# Designing a minibinder against a DUF6894 protein

The starting design is a 69-residue minibinder that lays a helix and a strand against its target, a DUF6894 domain-containing protein from Alphaproteobacteria. All structures and binding effects here are model predictions, and experiments might show something different.

Target sequence: MPHYHFNVHDGASTLDREGMFLADISAARRQAMLLAGALLEADTDKQRDGRPWLMEVTNQAGEALFRLDFKLTTNAFGPSAL

Starting design: LKIKIDEEEAKALGPGVYEVYRDAEEVKSSFMKKRPDKRLTFSLRERDEPNRVLTFEIEKDGVYILSAN

Predicted structure:
């Protein structure tokens, strides 16, 4: 079962030393998106609109398999919430 | 330009786009309940297709595709 590392760069680099064993790269993409949502939820008070976070997912050998840029913005002009 | 997509449109764009759409719907379900005032944007770039970028946007009313080079 392949081993994937989810490394995050948000101004500082956080390397995922433990990683996860997942069935394939499709499972790794799903995990990356779920983790991105969780990270942005936890960091919502900092309000870094317009600055994306970068997740680089690697195999055990350190080869980058894919990159996910993600960011959170405020819906300032949406329809009336009423 | 963004285009709201559904399951049928994602399938028509290809299995890779469909997989990302399904994952985006799961993120929408868990995240937007807590943050309905926010919009989450992500772009996926794969090593084997470095010139192809899939960009999606998630908000409370749906999943949108912004680009699929």
């Amino acid at each position: 079962m392949p081993h994937y590392h989810f490394n995050v760069h948000d101004g500082a680099s956080t390397l995922d030393r433990e990683g996860m064993f997942l069935a394939d790269i499709s499972a790794a993409r799903r995990q990356a998106m779920l983790l991105a949502g969780a990270l942005l939820e936890a960091d919502t008070d900092k309000q870094r609109d317009g600055r994306p976070w970068l997740m680089e997912v690697t195999n055990q050998a350190g080869e980058a398999l894919f990159r996910l840029d993600f960011k959170l913005t405020t819906n300032a002009f949406g329809p009336s919430a009423l | 330009l963004k285009i709201k997509i559904d399951e049928e449109e994602a399938k028509a764009l290809g299995p890779g786009v469909y997989e990302v759409y399904r994952d985006a719907e799961e993120v929408k379900s868990s995240f937007m309940k807590k943050r309905p005032d926010k919009r989450l944007t992500f772009s996926l770039r794969e090593r084997d297709e470095p010139n192809r970028v899939l960009t999606f946007e998630i908000e409370k009313d749906g999943v949108y595709i912004l680009s699929a080079n």

The binder's second strand pairs backbone to backbone with the target strand running from Leu65 to Thr74, pointing binder Leu40, Phe42 and Leu44 at a largely hydrophobic surface. Its second helix lies along the target helix bearing Met33 and Leu34, with salt bridges to target Arg29, Arg30 and Glu41. Each new design is made from, and compared with, the best so far, called the baseline.

1. What does M32L do in the binder's second helix? The design ranks about the same, so the baseline stays. Neither methionine nor leucine makes steady contact with the target here. Elsewhere, some packing is gained, while binder Lys34 loses its salt bridge with target Glu41.

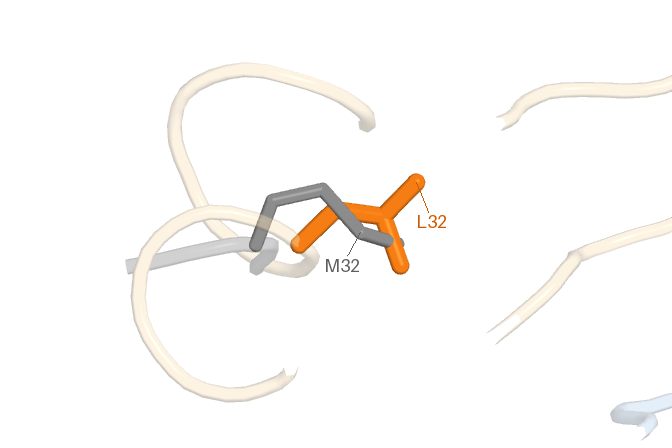
M32L, with no target residue near enough to draw; close-ups show the old side chain in gray, the new one in orange and target residues in blue. In every panel, a dashed line is a polar contact in that particular model; the discussion ignores those that don't recur across predictions.

2. How do D23A in the helix and L44M and R45I in the strand fare together? They rank far worse and are dropped. In the baseline, binder Asp23 rests against target Arg30 and Met33, Leu44 meets target Arg29, Phe66 and Leu68, and Arg45 pairs with the backbone of target Arg67. The variant cannot be placed reliably on the target, so its contacts are unknown, and no single mutation can be blamed.

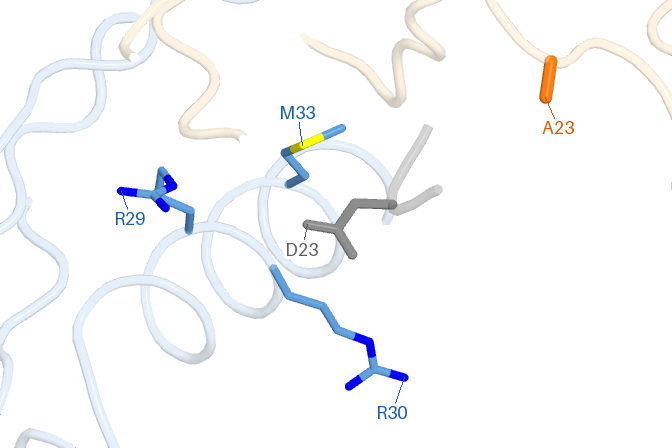
D23A, with the variant laid onto the earlier design's pose, beside target Arg29, Arg30 and Met33.

3. What happens when the helix takes K28F and K34R? The design is predicted to bind better and becomes the baseline. Binder Lys28 has no steady partner, whereas Phe28 nestles among target Met33, Ala36, Gly37, Leu40 and Phe70. Small residues such as alanine and glycine leave room on a helix face for a flat ring. Binder Arg34 keeps the lysine's salt bridge with target Glu41. The new hydrophobic packing is a plausible reason for the gain, though this design does not separate the two mutations.

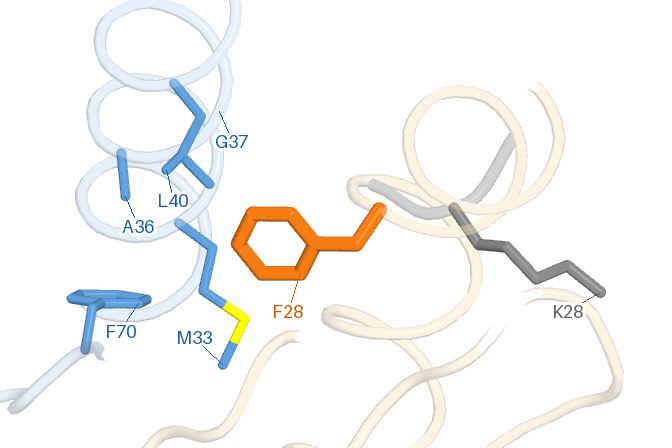
K28F with target Met33, Ala36, Gly37, Leu40 and Phe70.

4. Where do R34Q in the helix and K38L and L44I in the strand lead? The modelled interface deteriorates, and the baseline stands. Neutral Gln34 gives up the salt bridge with target Glu41. Binder Leu38 still touches target Leu72 and Thr74, but cannot reproduce the lysine's salt bridge with target Asp49 or its hydrogen bond to Thr74. Binder Ile44, branched closer to the backbone than leucine, no longer reaches target Phe66. Any of these losses could contribute.

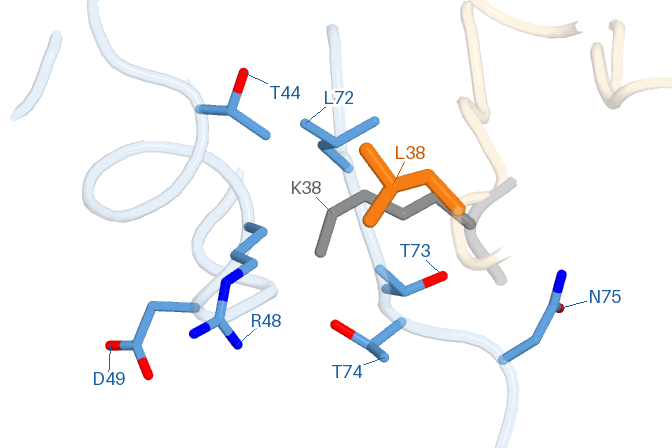
K38L with target residues including Asp49, Leu72 and Thr74.

5. What is the effect of F28N alone? It is predicted to destabilize the complex greatly, so Phe28 stays. The variant finds no dependable position on the target. A small polar amide is probably a poor substitute for the ring lying among target Met33, Leu40 and Phe70. Lost packing may not be the whole explanation, since the starting design docks with lysine here.

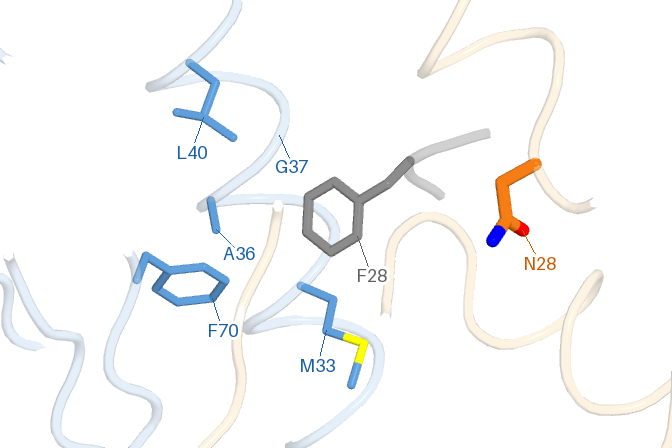
F28N, with the variant laid onto the earlier design's pose, among target Met33, Ala36, Gly37, Leu40 and Phe70.

6. How does G16E, near the start of the binder's second helix, compare? It ranks better and joins the baseline. Glycine makes no steady contact, while Glu16 lies against target Arg29 and forms a salt bridge with it. Binder Glu19 and Glu46 already pair with that arginine, which apparently has room for another acidic partner.

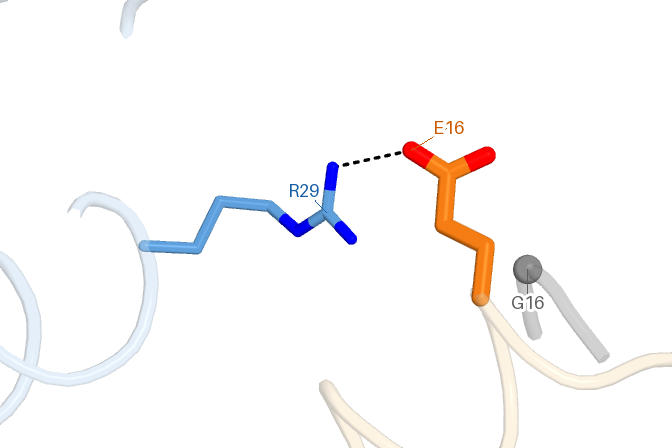
G16E beside target Arg29.

7. What comes of A24T in the helix with D37W in the following loop? The design is predicted to bind worse and is set aside. Binder Thr24 only grazes target Met33, as alanine does, and Trp37 keeps the backbone hydrogen bond with target Asn75. These contacts do not explain the decline.

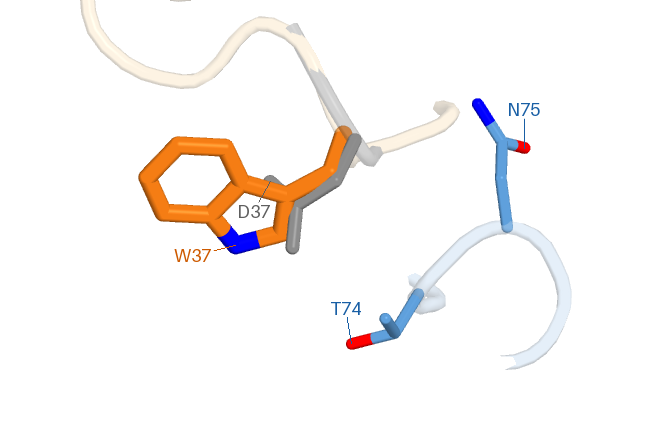
D37W near target Thr74 and Asn75.

8. How does the complex respond to D37N in the loop plus L40I and L44H in the strand? The combination is predicted to destabilize it and is not kept. Binder Asn37 retains the backbone bond to target Asn75. Binder Ile40 holds on to target Leu40 but loses target Leu72, while His44 gains a hydrogen bond to target Arg29 but loses target Phe66. The salt bridge from binder Glu16 also goes. Thinner hydrophobic packing along the strand may be part of the cost.

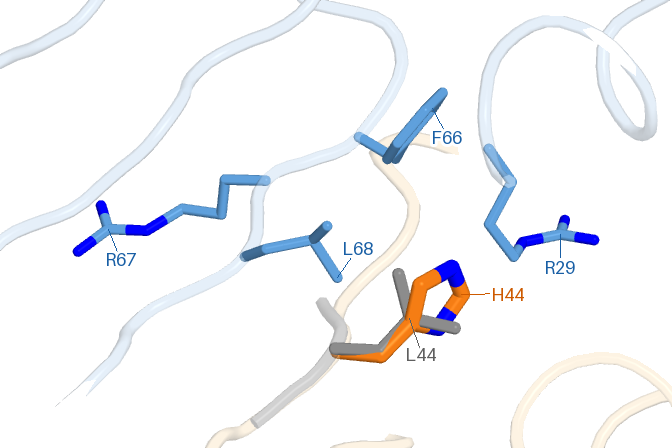
L44H with target Arg29, Phe66, Arg67 and Leu68.

9. What about the single strand mutation L40K? It ranks far worse, and the leucine stays. Binder Lys40 still lies against target Leu40 and Leu72, but brings a charge into a hydrophobic patch, where shedding water is probably costly. Its neighbours suffer too: binder Phe28 loses target Ala36 and Phe70, and binder Phe31 loses target Leu72.

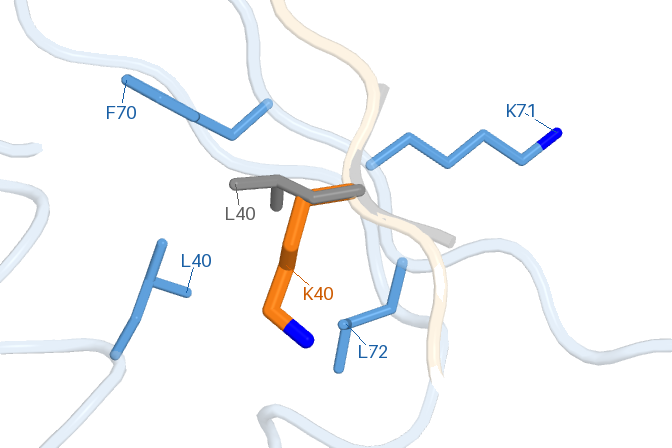
Binder L40K with target Leu40, Phe70, Lys71 and Leu72.

10. What do P15K, D37N and E59D do together? The modelled interface improves, and all three enter the baseline. Binder positions 15, in the second helix, and 59, in the third strand, have no steady target contact before or after. Asn37 makes the same backbone bond to target Asn75 as the aspartate, and binder Phe42 loses touch with target Leu68. The contacts leave this gain unexplained.

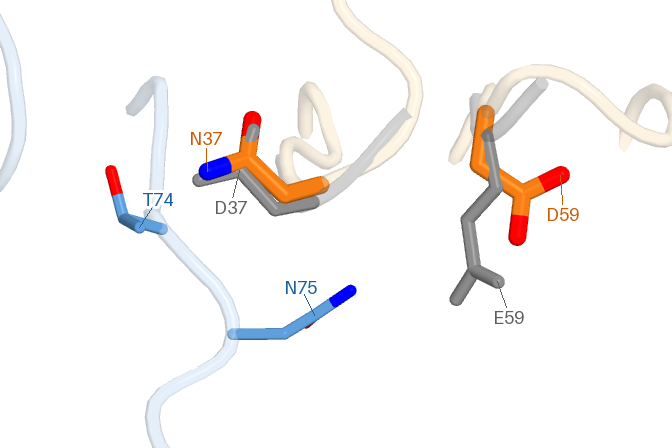
D37N and E59D, with target Thr74 and Asn75.

11. How does a design with E19T, F28S and E46R turn out? It is predicted to bind far worse, leaving the baseline unchanged. Binder Ser28 keeps none of the ring's packing. Thr19 and Arg46 both give up salt bridges with target Arg29, Thr19 also loses the hydrogen bond to target Ser26, and binder Glu16 disengages from Arg29. The size of the drop probably reflects damage to both the hydrophobic centre and the acidic cluster.

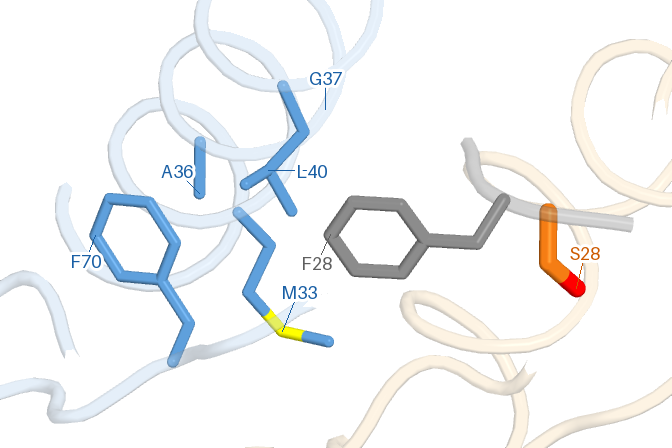
F28S with target Met33, Ala36, Gly37, Leu40 and Phe70.

12. What follows from A24G in the helix with R39K and L44Q in the strand? The modelled interface deteriorates sharply, and none is kept. Binder Gly24 only brushes target Met33, on which alanine rests in this baseline. Lys39 keeps its pairing with target Thr73 but lacks arginine's hydrogen bond to target Asn75. Polar Gln44 hydrogen-bonds to target Arg29 and loses target Phe66, while binder Glu16 loses its salt bridge. This echoes His44, though the other mutations may share the blame.

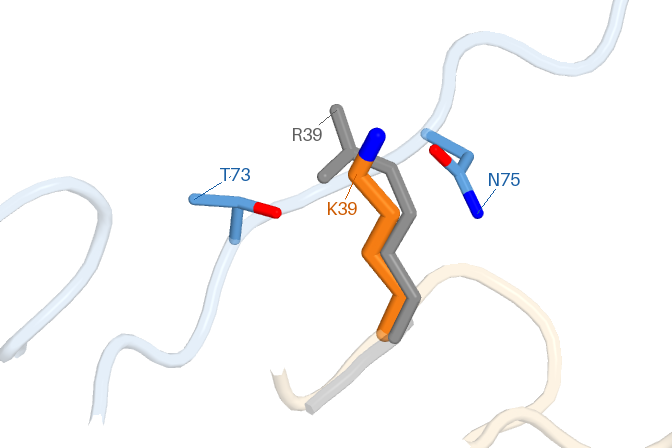
R39K beside target Thr73 and Asn75.

13. How does F31Y in the helix affect the design? Predicted binding is about the same, so the baseline keeps Phe31. Both rings sit against target Leu40, Glu41 and Leu72, suggesting that the added hydroxyl is tolerated but contributes little.

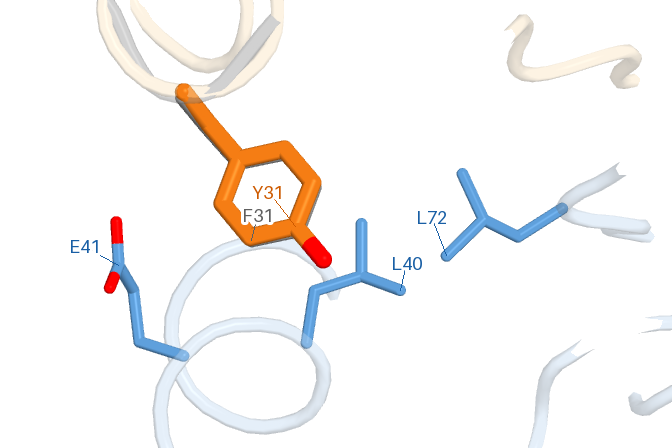
F31Y with target Leu40, Glu41 and Leu72.

14. Where do V27M, T41E and E46T leave the design? It ranks roughly level with the baseline, which is retained. The longer Met27 adds target Arg30 to valine's partners, target Met33 and Leu34. Binder Glu41 preserves the backbone pairing with target Lys71. Thr46 still touches target Phe66 but forfeits the salt bridge with target Arg29, and binder Lys38 loses its bridge with target Asp49. Gains and losses may cancel, or each may be small.

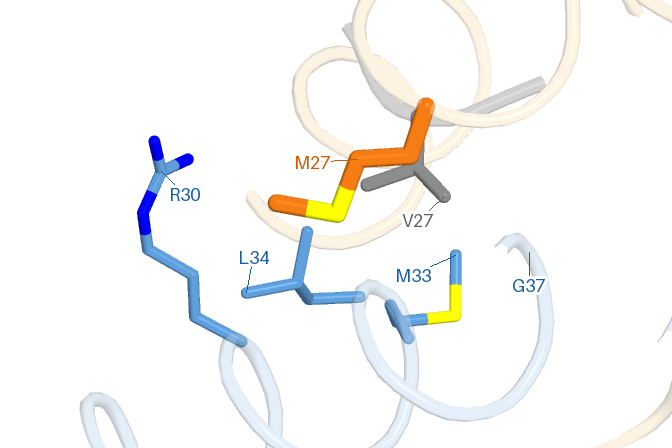
V27M with target Arg30, Met33, Leu34 and Gly37.

15. What is the result of combining D23N, F28K and K38L? The set is predicted to destabilize the complex severely and is discarded. Binder Asn23 keeps target Arg30 and adds Met33, but Lys28 makes no lasting contact where the ring lay. Leu38 again loses the polar bonds to target Asp49 and Thr74, and binder Glu16 lets go of target Arg29. The result fits a preference for phenylalanine at position 28 without isolating it.

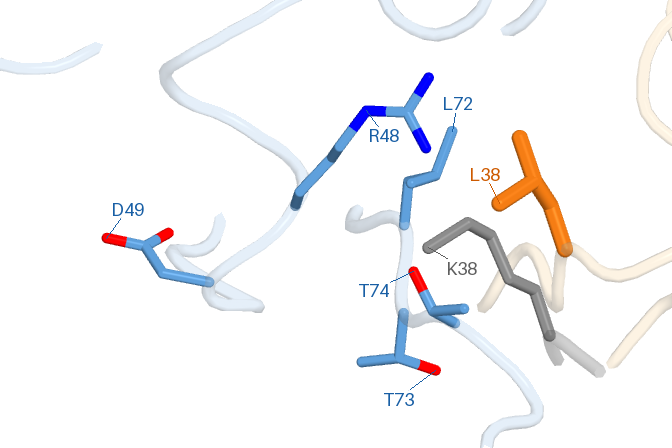
K38L with target Arg48, Asp49, Leu72, Thr73 and Thr74.

16. What do V20I in the helix and R45E in the strand change? The ranking is essentially unchanged, and neither is carried forward. Binder Ile20 only skims target Arg29 and Met33, whereas valine sits against Met33. Glu45 keeps the backbone pairing with target Arg67 and removes a close approach of positive charges, but loses arginine's packing there and its salt bridge with target Asp69. These effects may offset one another.

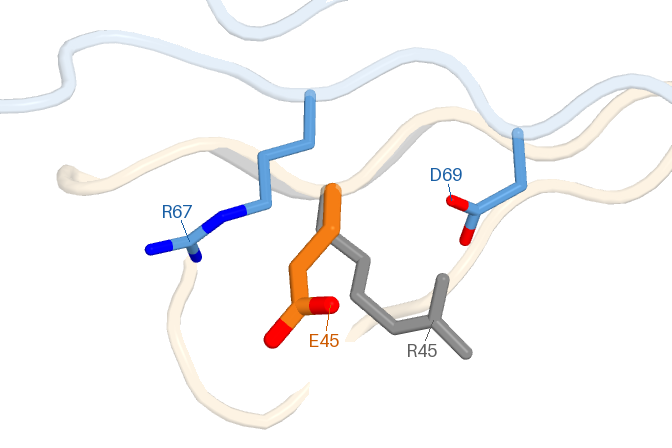
R45E beside target Arg67 and Asp69.

17. How do F31L, N37G and L44K perform together? The design is predicted to bind much worse, so the baseline holds. Binder Leu31 keeps target Leu40 and Glu41 but falls short of Leu72, while Gly37 retains the backbone bond to target Asn75. Lys44 loses target Phe66 and puts a positive charge beside target Arg29, which parts from binder Glu16. Repulsion and lost packing both plausibly contribute.

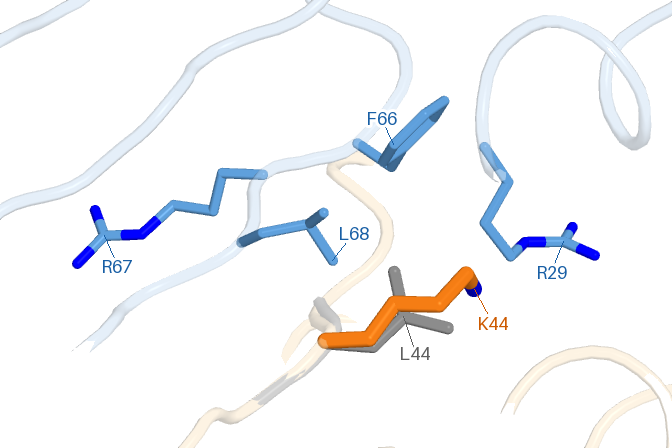
L44K with target Arg29, Phe66, Arg67 and Leu68.

The best overall is design 10, which carries P15K, G16E, K28F, K34R, D37N and E59D. It ranks far better than the starting design, and its interface is predicted with confidence.

Final design: LKIKIDEEEAKALGKEVYEVYRDAEEVFSSFMKRRPNKRLTFSLRERDEPNRVLTFEIDKDGVYILSAN

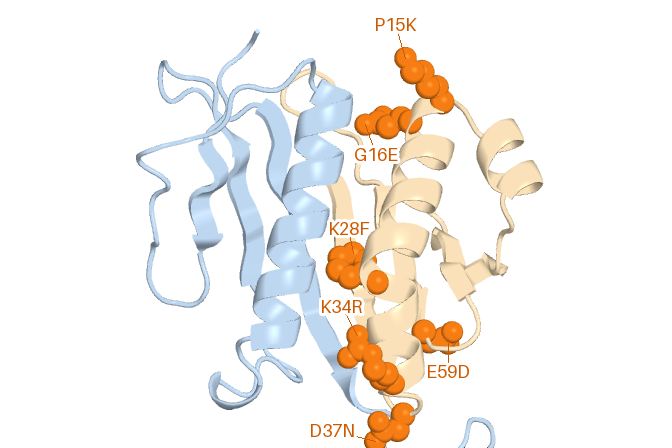
The whole final complex, with the target in pale blue, the binder in pale orange and the side chains that differ from the start as orange spheres.

Against this target, the predictions favor a binder that pairs its backbone with the target strand and covers the hydrophobic surface between that strand and the neighbouring helix. The clearest evidence, from single mutations, supports phenylalanine at binder position 28, leucine at 40 and glutamate at 16, which joins binder Glu19 and Glu46 around target Arg29. Position 31 accepts either phenylalanine or tyrosine.

Evidence from combined mutations is less direct. It favors leucine at binder position 44, reaching target Phe66, and positive side chains at 34 and 38, facing target Glu41 and Asp49. Binder positions 37, 41 and 45 can keep their backbone bonds with different side chains, though that alone does not guarantee an equal ranking.

The predictions argue against small or polar replacements for binder Phe28 and against lysine at position 40. More tentatively, they also discourage polar side chains at 44, and positive charges or the loss of several acidic partners around target Arg29.